# Mutating an antibody Fv against small, acid-soluble spore protein H

The target was small, acid-soluble spore protein H from Bacillaceae: MRQEVIIIDIQRAQEIMNATNKINVHYRGIPVYLQEVHTNTKTATILPLDELNNEQVVDLDGLFETGP

The starting Fv, numbered sequentially along its heavy (H:) and light (L:) chains, was: VH: EVQLVESGGGLVQPGGSLRLSCAASGFTFSDYTMHWVRQAPGKGLEWVASIRLYSGTTSYADSVKGRFTISADTSKNTAYLQMNSLRAEDTAVYYCARSGPIPTSGGSSAYAIDYWGQGTLVTVSS VL: DIQMTQSPSSLSASVGDRVTITCRASQSDLSDYAWYQQKPGKAPKLLIYSADKLQSGVPSRFSGSRSGTDFTLTISSLQPEDFATYYCQQTDLKHLIWTFGQGTKVEIK

Computed backbone of the complex, before any changes:
């Protein structure tokens, strides 16, 4: 099964945060939950799915959306 | 050396307004989430509101939405709770508290509330 | 709304007893968990974060565990200073909502 990788820009990141369904996001190969997007700094807060209390701030350009 | 000092509690009539303050010291205020948690006399803890200072994001318990506003002034290291349209059931000790930092570091949690003030009493009574 | 159901509401115990307090969440997806101790007239104190991690400065007789939506605080050998009220707490990570259980009062037998 092929993994589709979609680069996430600011608009797509905001859509992901507002979505009611699960959208698969990775940061540098690690599955994450996208908590907040900071448009003025082009960063996001993310939660590693295996460590949900470990909130981190990363550059948006490190985020990828993967397909089903 | 972490300190959270609440002030502004007192007696107020139903329908009235009151503003609580929380002066913070001993940590990098802007890296944390600040909370207000209340406890009615003889009752359990109830979370009221939070503000994530690094982003400005606020959240509220359903019981206070539309009536209470959390805010902060990072230049003064102070969080506030503006309480409007007060009701008798708002009578409680109000604690200021923090969680964080964000980004998290080893041995910490972004969400668990690790420091609490000593509280300020709000009484809503005719 | 997420509800935290904590049991028992109170218990009586002797120094040296093993004490277990249980908290059940109505849902557990994208959630974080903590336990707090509160003594009369005092602010709460964090004991356990992330369901099972001991906060710095908290004695090792305190431990937390998780099985599905059931969360347990255990005091392995109760000490005189442990007579207090204990609260579980859930954070809903999607909506950024904090919810406390009703509390468990631990009293001298």

All structures and effects on binding were computed and scored by a model, not measured.

## H:P103F/L:S50L

In the starting design, the first reference, H:Pro103 lay against target Gln56 and L:Ser50 hydrogen-bonded to target Asn53. Replacing them with phenylalanine and leucine left the modelled interaction essentially unchanged. H:Phe103 touched target Gln56 and Val57 and bonded backbone to backbone with Glu55, while L:Leu50 merely rested against Asn53. The added contacts may have offset the lost hydrogen bond. Neither mutation was kept.

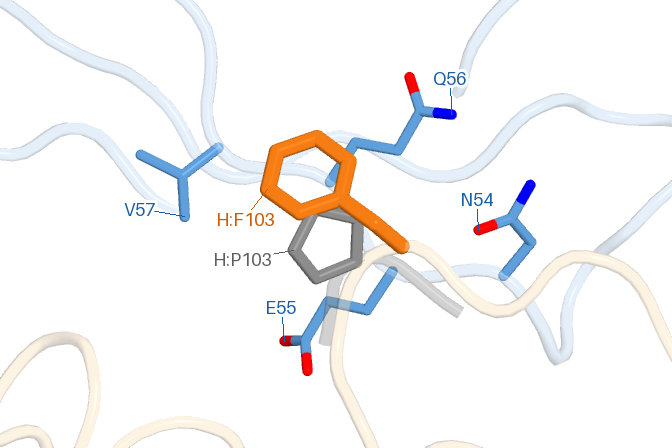
H:P103F near target Asn54, Glu55, Gln56 and Val57 (blue), with the old binder overlaid on the new pose, the old side chain gray and the new orange. Here and below, any dashes link polar atoms that lie close in one sampled model; the text goes by what most predictions agree on, which may be fewer bonds.

## L:L30V/L:D32S/L:Y49W

This candidate shortened L:Leu30, which contacted target Tyr33 and Leu52, and changed L:Asp32 and framework residue L:Tyr49, both of which grazed target Asn53. A large predicted loss followed. The complex could not be modelled reliably, so contacts offered no explanation.

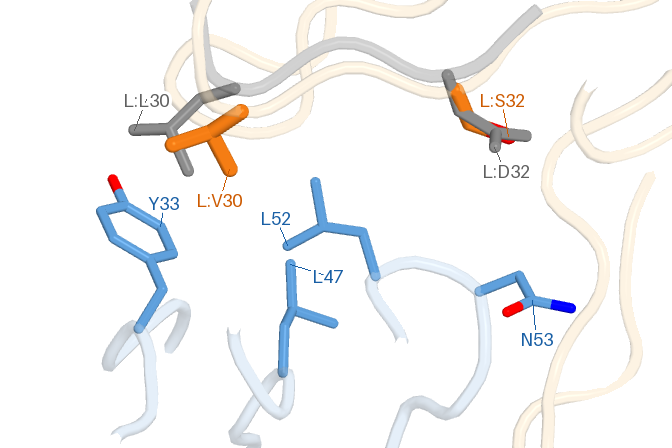
L:L30V/L:D32S beside target Tyr33, Leu47, Leu52 and Asn53.

## H:Y54S/L:L93V

H:Tyr54 touched target His38 and hydrogen-bonded to Glu55; L:Leu93 met target Leu47 and Leu52 and made a backbone hydrogen bond to Gln35. With serine and valine in their places, the candidate scored about level with the reference, which stayed. H:Ser54 bonded to target Glu36, and L:Val93 touched target Tyr33 while keeping the Gln35 bond. New partners apparently compensated for old ones.

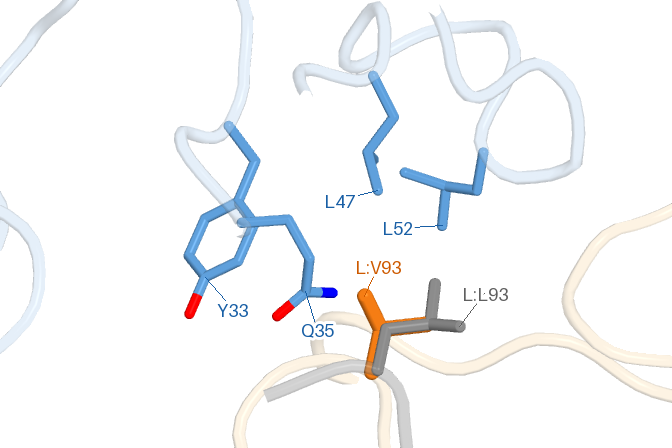
L:L93V among target Tyr33, Gln35, Leu47 and Leu52.

## H:S55R/H:Y111L/L:S31A

Before these mutations, H:Ser55 hydrogen-bonded to target Glu36, H:Tyr111 lay against target Leu47 and Asn53 while bonding to Glu55, and L:Ser31 brushed target Leu52. The candidate was far inferior by the score and had no dependable placement. Leucine cannot reproduce tyrosine's hydroxyl bond, a plausible cause that was not isolated.

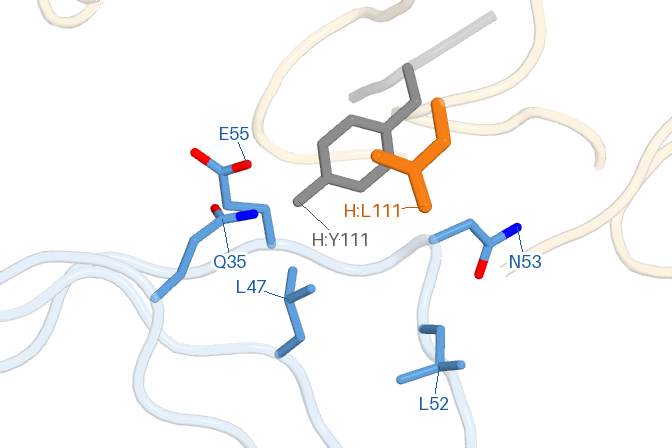
H:Y111L with target Gln35, Leu47, Leu52, Asn53 and Glu55.

## H:P103L/L:L93F

Leucine replaced H:Pro103 beside target Gln56, and phenylalanine replaced L:Leu93 at target Gln35, Leu47 and Leu52. No appreciable change was predicted, and the reference stood. H:Leu103 added backbone hydrogen bonds to target Asn54 and Glu55, but L:Phe93 lost the Gln35 bond and L:Leu30 left target Leu52. These effects may have cancelled.

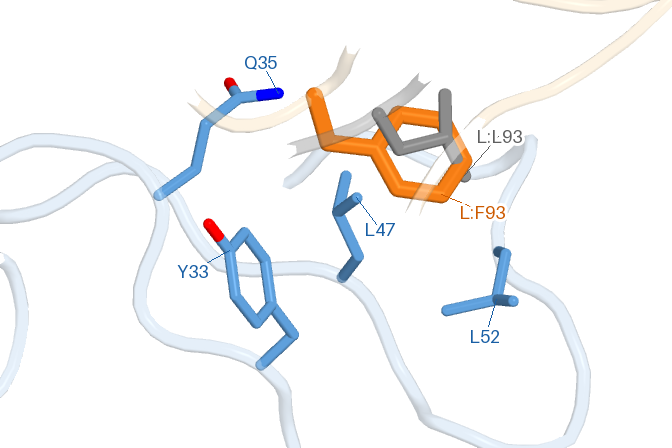
L:L93F among target Tyr33, Gln35, Leu47 and Leu52.

## H:R52S/H:I102T

Small polar residues replaced H:Arg52, which formed salt bridges with target Glu36 and Glu55, and H:Ile102, which leaned on that same Glu55. The modelled interaction became much weaker, and no trustworthy binding geometry emerged. Removing the positive charge between the target's carboxylates probably hurt, although the threonine may also have contributed.

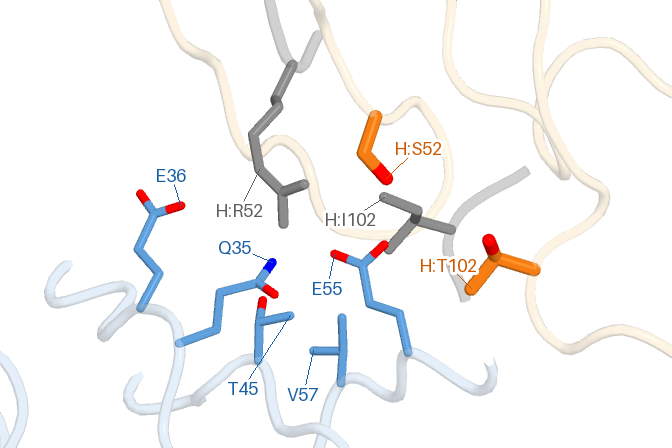
H:R52S/H:I102T near target Glu36, Thr45, Glu55 and Val57.

## H:P103M/L:L96R

H:Pro103, against target Gln56, became methionine, and L:Leu96, which scarcely reached target Gln35, became arginine. The result was a predicted gain, making this candidate the reference. H:Met103 kept the Gln56 contact and paired its backbone with that of target Glu55, while L:Arg96 settled against Gln35. Phenylalanine and leucine had made the same backbone bond without a net gain, hinting that the arginine mattered, though each candidate carried a different second mutation.

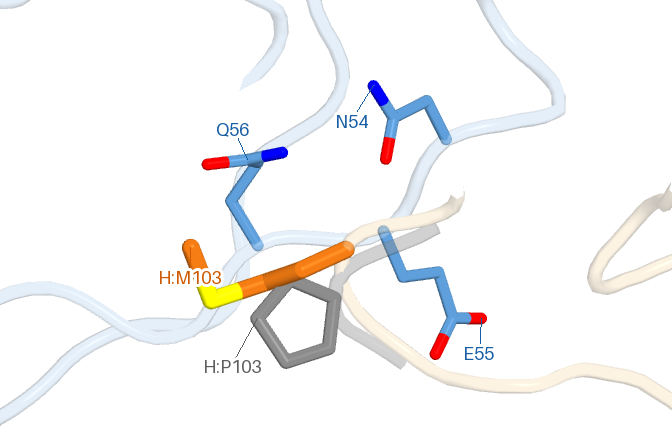
H:P103M beside target Asn54, Glu55 and Gln56, with the old binder overlaid on the new pose.

## H:L53G/H:T57S

This candidate trimmed CDR-H2 at H:Leu53, which had no persistent target contact, and H:Thr57, which touched and hydrogen-bonded to target Glu36. It proved superior by the score and became the reference. H:Ser57 preserved the Glu36 bond, and H:Tyr54 gained a hydrogen bond to target Thr45. Smaller residues may have let the loop seat more closely.

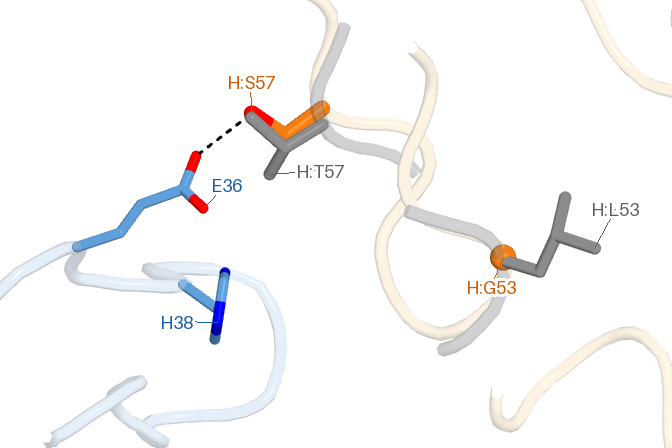
H:L53G/H:T57S near target Glu36 and His38.

## H:A110P/L:L30M

Proline replaced H:Ala110, which touched target Glu55 and bonded backbone to backbone with Asn53. Methionine replaced L:Leu30 against target Tyr33 and Leu52. The predicted loss was large. L:Met30 retained those partners, but H:Pro110 lost the backbone bond, and the bonds from H:Thr104 to target Asn54 and H:Ser108 to target Asn53 also vanished. Proline lacks an amide hydrogen and restricts the backbone, so it probably disturbed the fit of CDR-H3.

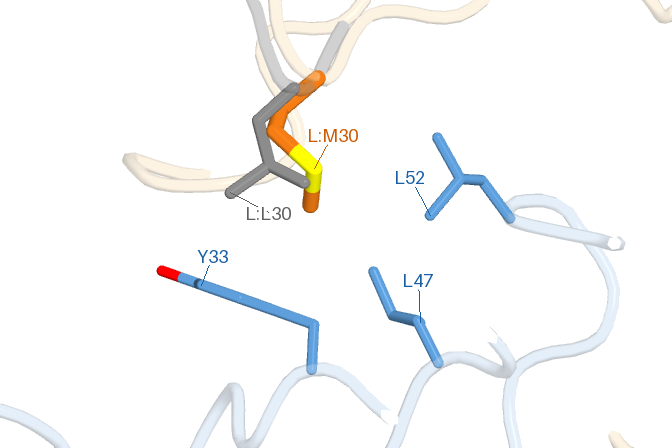
L:L30M beside target Tyr33, Leu47 and Leu52.

## H:I102P/H:T104V/H:A110P

These mutations all fell in CDR-H3, where H:Ile102 touched target Glu55, H:Thr104 contacted and bonded to target Asn54, and H:Ala110 paired with the backbone of target Asn53. The modelled interaction weakened sharply. Both prolines still touched the target, but backbone hydrogen bonds disappeared at H:103, H:104, H:108 and H:110. Packing alone seemed unable to replace that network.

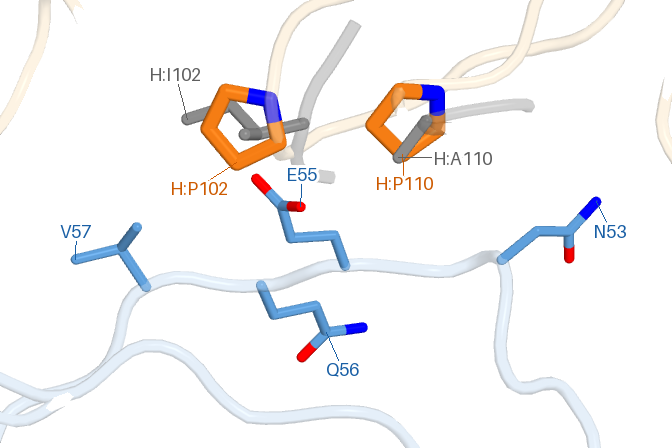
H:I102P/H:A110P with target Asn53, Glu55, Gln56 and Val57.

## H:D114E/L:L30M/L:D32L

H:Asp114 had no lasting target contact, L:Leu30 met target Tyr33 and Leu52, and L:Asp32 only skimmed target Asn53. Changing them to glutamate, methionine and leucine made the modelled interaction stronger, and the candidate became the reference. L:Leu32 now lay against target Leu52 and Asn53, although H:Tyr111 lost contact with the latter. L:Met30 kept the old partners, and H:Glu114 stayed off the target. Exchanging a carboxylate for a hydrocarbon beside target Leu52 was the likeliest benefit, but it was not tested alone.

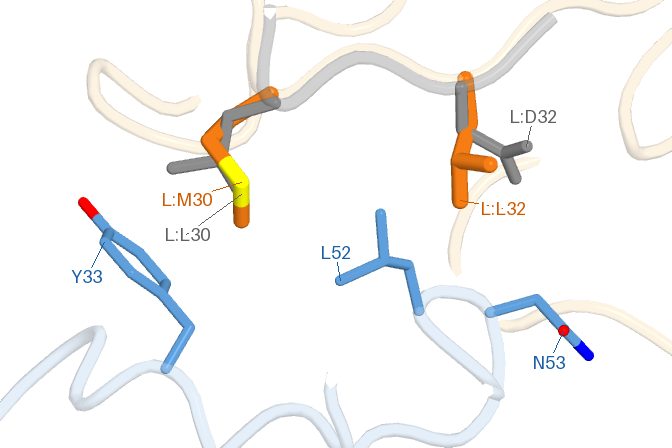
L:L30M/L:D32L beside target Tyr33, Leu52 and Asn53.

## H:S55P/H:S57M

Proline replaced H:Ser55, at the fringe of target His38, and methionine replaced H:Ser57, a hydrogen-bond partner of target Glu36. By the score, this candidate was far inferior. Both new residues contacted His38, but the Glu36 bond was gone. H:Arg52 also lost its links to target Gln35 and Glu36, and H:Tyr54 its bond to target Thr45. Nonpolar contact appeared a poor exchange for this polar network.

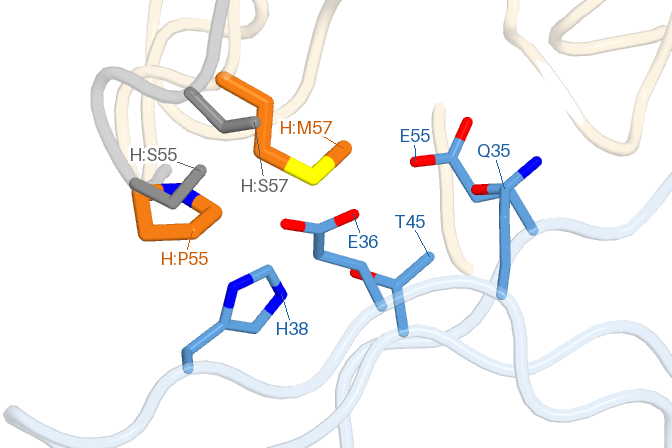
H:S55P/H:S57M near target Gln35, Glu36, His38 and Thr45.

## H:R52K/L:L32R

H:Arg52 bridged target Glu36 and Glu55, bonded to Gln35 and touched Thr45, while L:Leu32 covered target Leu52 and Asn53. Substituting lysine and arginine brought a large predicted loss. L:Arg32 kept its partners and added a hydrogen bond to Asn53, but H:Lys52 held only target Gln35 and Glu55, and other heavy-chain contacts fell away. Lysine's compact ammonium group probably could not span both glutamates as arginine's guanidinium had, although the light-chain mutation may have shared the cost.

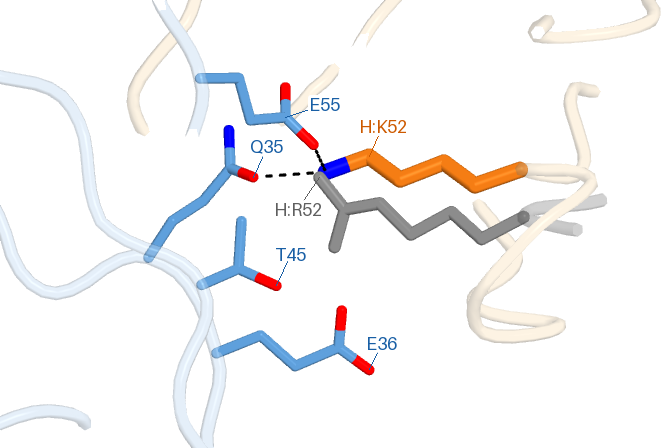
H:R52K among target Gln35, Glu36, Thr45 and Glu55.

## H:I102Y/L:L93Y

Tyrosines replaced H:Ile102, against target Glu55, and L:Leu93, at target Gln35, Leu47 and Leu52. The modelled interaction got much weaker. Both kept their old partners, with H:Tyr102 adding target Val57 and L:Tyr93 adding target Tyr33, while H:Ser108 lost its backbone bond to target Asn53. The rings may have crowded the interface, but the contacts hardly explained so large an effect.

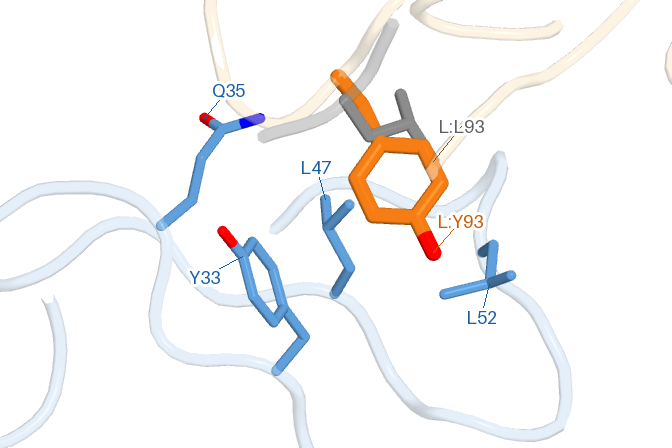
L:L93Y among target Tyr33, Gln35, Leu47 and Leu52.

## H:I102L/H:S108G

H:Ile102, on target Glu55, became its isomer leucine, and H:Ser108, whose backbone bonded to target Asn53, became glycine. The model predicted a large loss. H:Leu102 still touched Glu55, but H:Gly108 lost the Asn53 bond, H:Thr104 released target Asn54, and H:Arg52 left target Thr45. Altered branching, glycine's flexibility or both may have loosened CDR-H3.

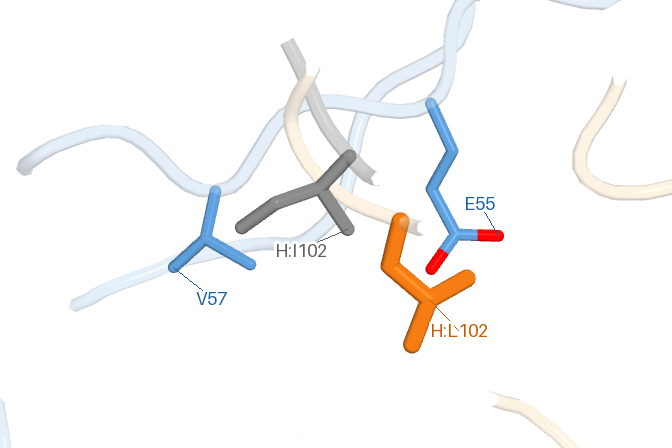
H:I102L beside target Glu55 and Val57.

## H:Y54M/H:I102T/L:L32W

This candidate replaced H:Tyr54, which contacted target His38, Glu55 and Val57 and hydrogen-bonded to Thr45 and Glu55. It also changed H:Ile102, on target Glu55, and L:Leu32, on target Leu52 and Asn53. It was greatly inferior by the score and could not be placed with confidence. Losing the tyrosine hydroxyl may have mattered, but an earlier candidate had tolerated serine there, so the cause remained unclear.

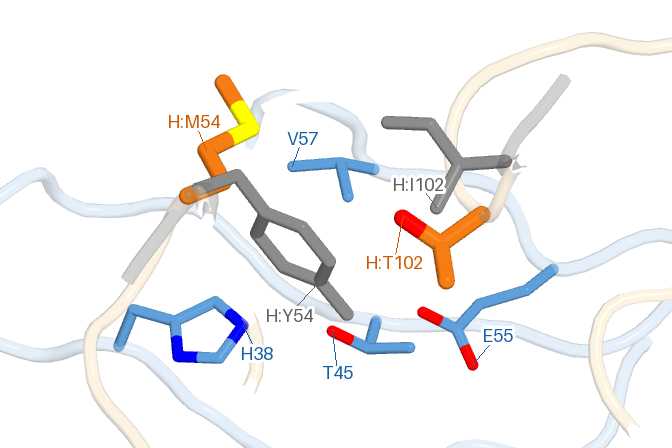
H:Y54M/H:I102T overlaid on the reference pose, with target His38, Thr45, Glu55 and Val57.

## The final design and the target's preferences

The best design combined H:P103M/L:L96R, H:L53G/H:T57S and H:D114E/L:L30M/L:D32L. It was far superior to the start by the score, with a confidently predicted interface.

Its sequence was: VH: EVQLVESGGGLVQPGGSLRLSCAASGFTFSDYTMHWVRQAPGKGLEWVASIRGYSGSTSYADSVKGRFTISADTSKNTAYLQMNSLRAEDTAVYYCARSGPIMTSGGSSAYAIEYWGQGTLVTVSS VL: DIQMTQSPSSLSASVGDRVTITCRASQSDMSLYAWYQQKPGKAPKLLIYSADKLQSGVPSRFSGSRSGTDFTLTISSLQPEDFATYYCQQTDLKHRIWTFGQGTKVEIK

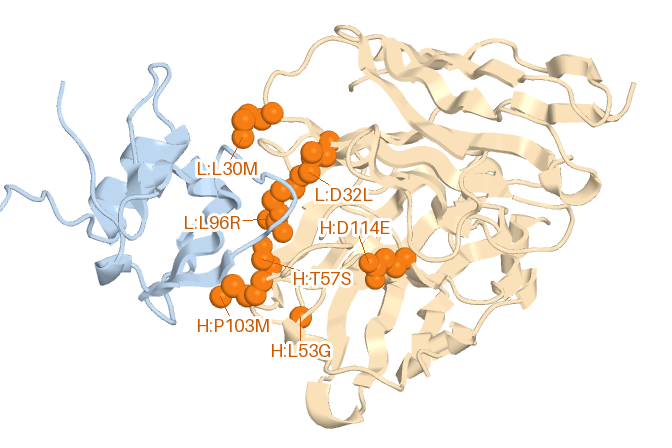
The final complex, with the target pale blue, the binder pale orange and side chains that differ from the start as orange spheres.

Around target Gln35, Glu36 and Glu55, the predictions favored positive charge and hydroxyl groups. H:Arg52 spanned the glutamates, supported by H:Tyr54, a small H:Ser57, H:Tyr111 and L:Arg96, which formed a salt bridge with target Glu36 in the final model.

Along the target loop from Asn53 to Glu55, they favored backbone hydrogen bonds from H:Met103, H:Thr104, H:Ser108 and H:Ala110. Over target Tyr33, Leu47 and Leu52, they favored medium-sized nonpolar side chains: L:Met30, L:Leu32 and L:Leu93.

The predictions argued against replacing H:Arg52, even with lysine, against replacing H:Ile102 or H:Tyr111, and against proline at H:55 or H:110 or methionine at H:57. Because mutations always came in groups, these assignments remained inferences. Overall, added packing was favored when the hydrogen bonds and salt bridges survived.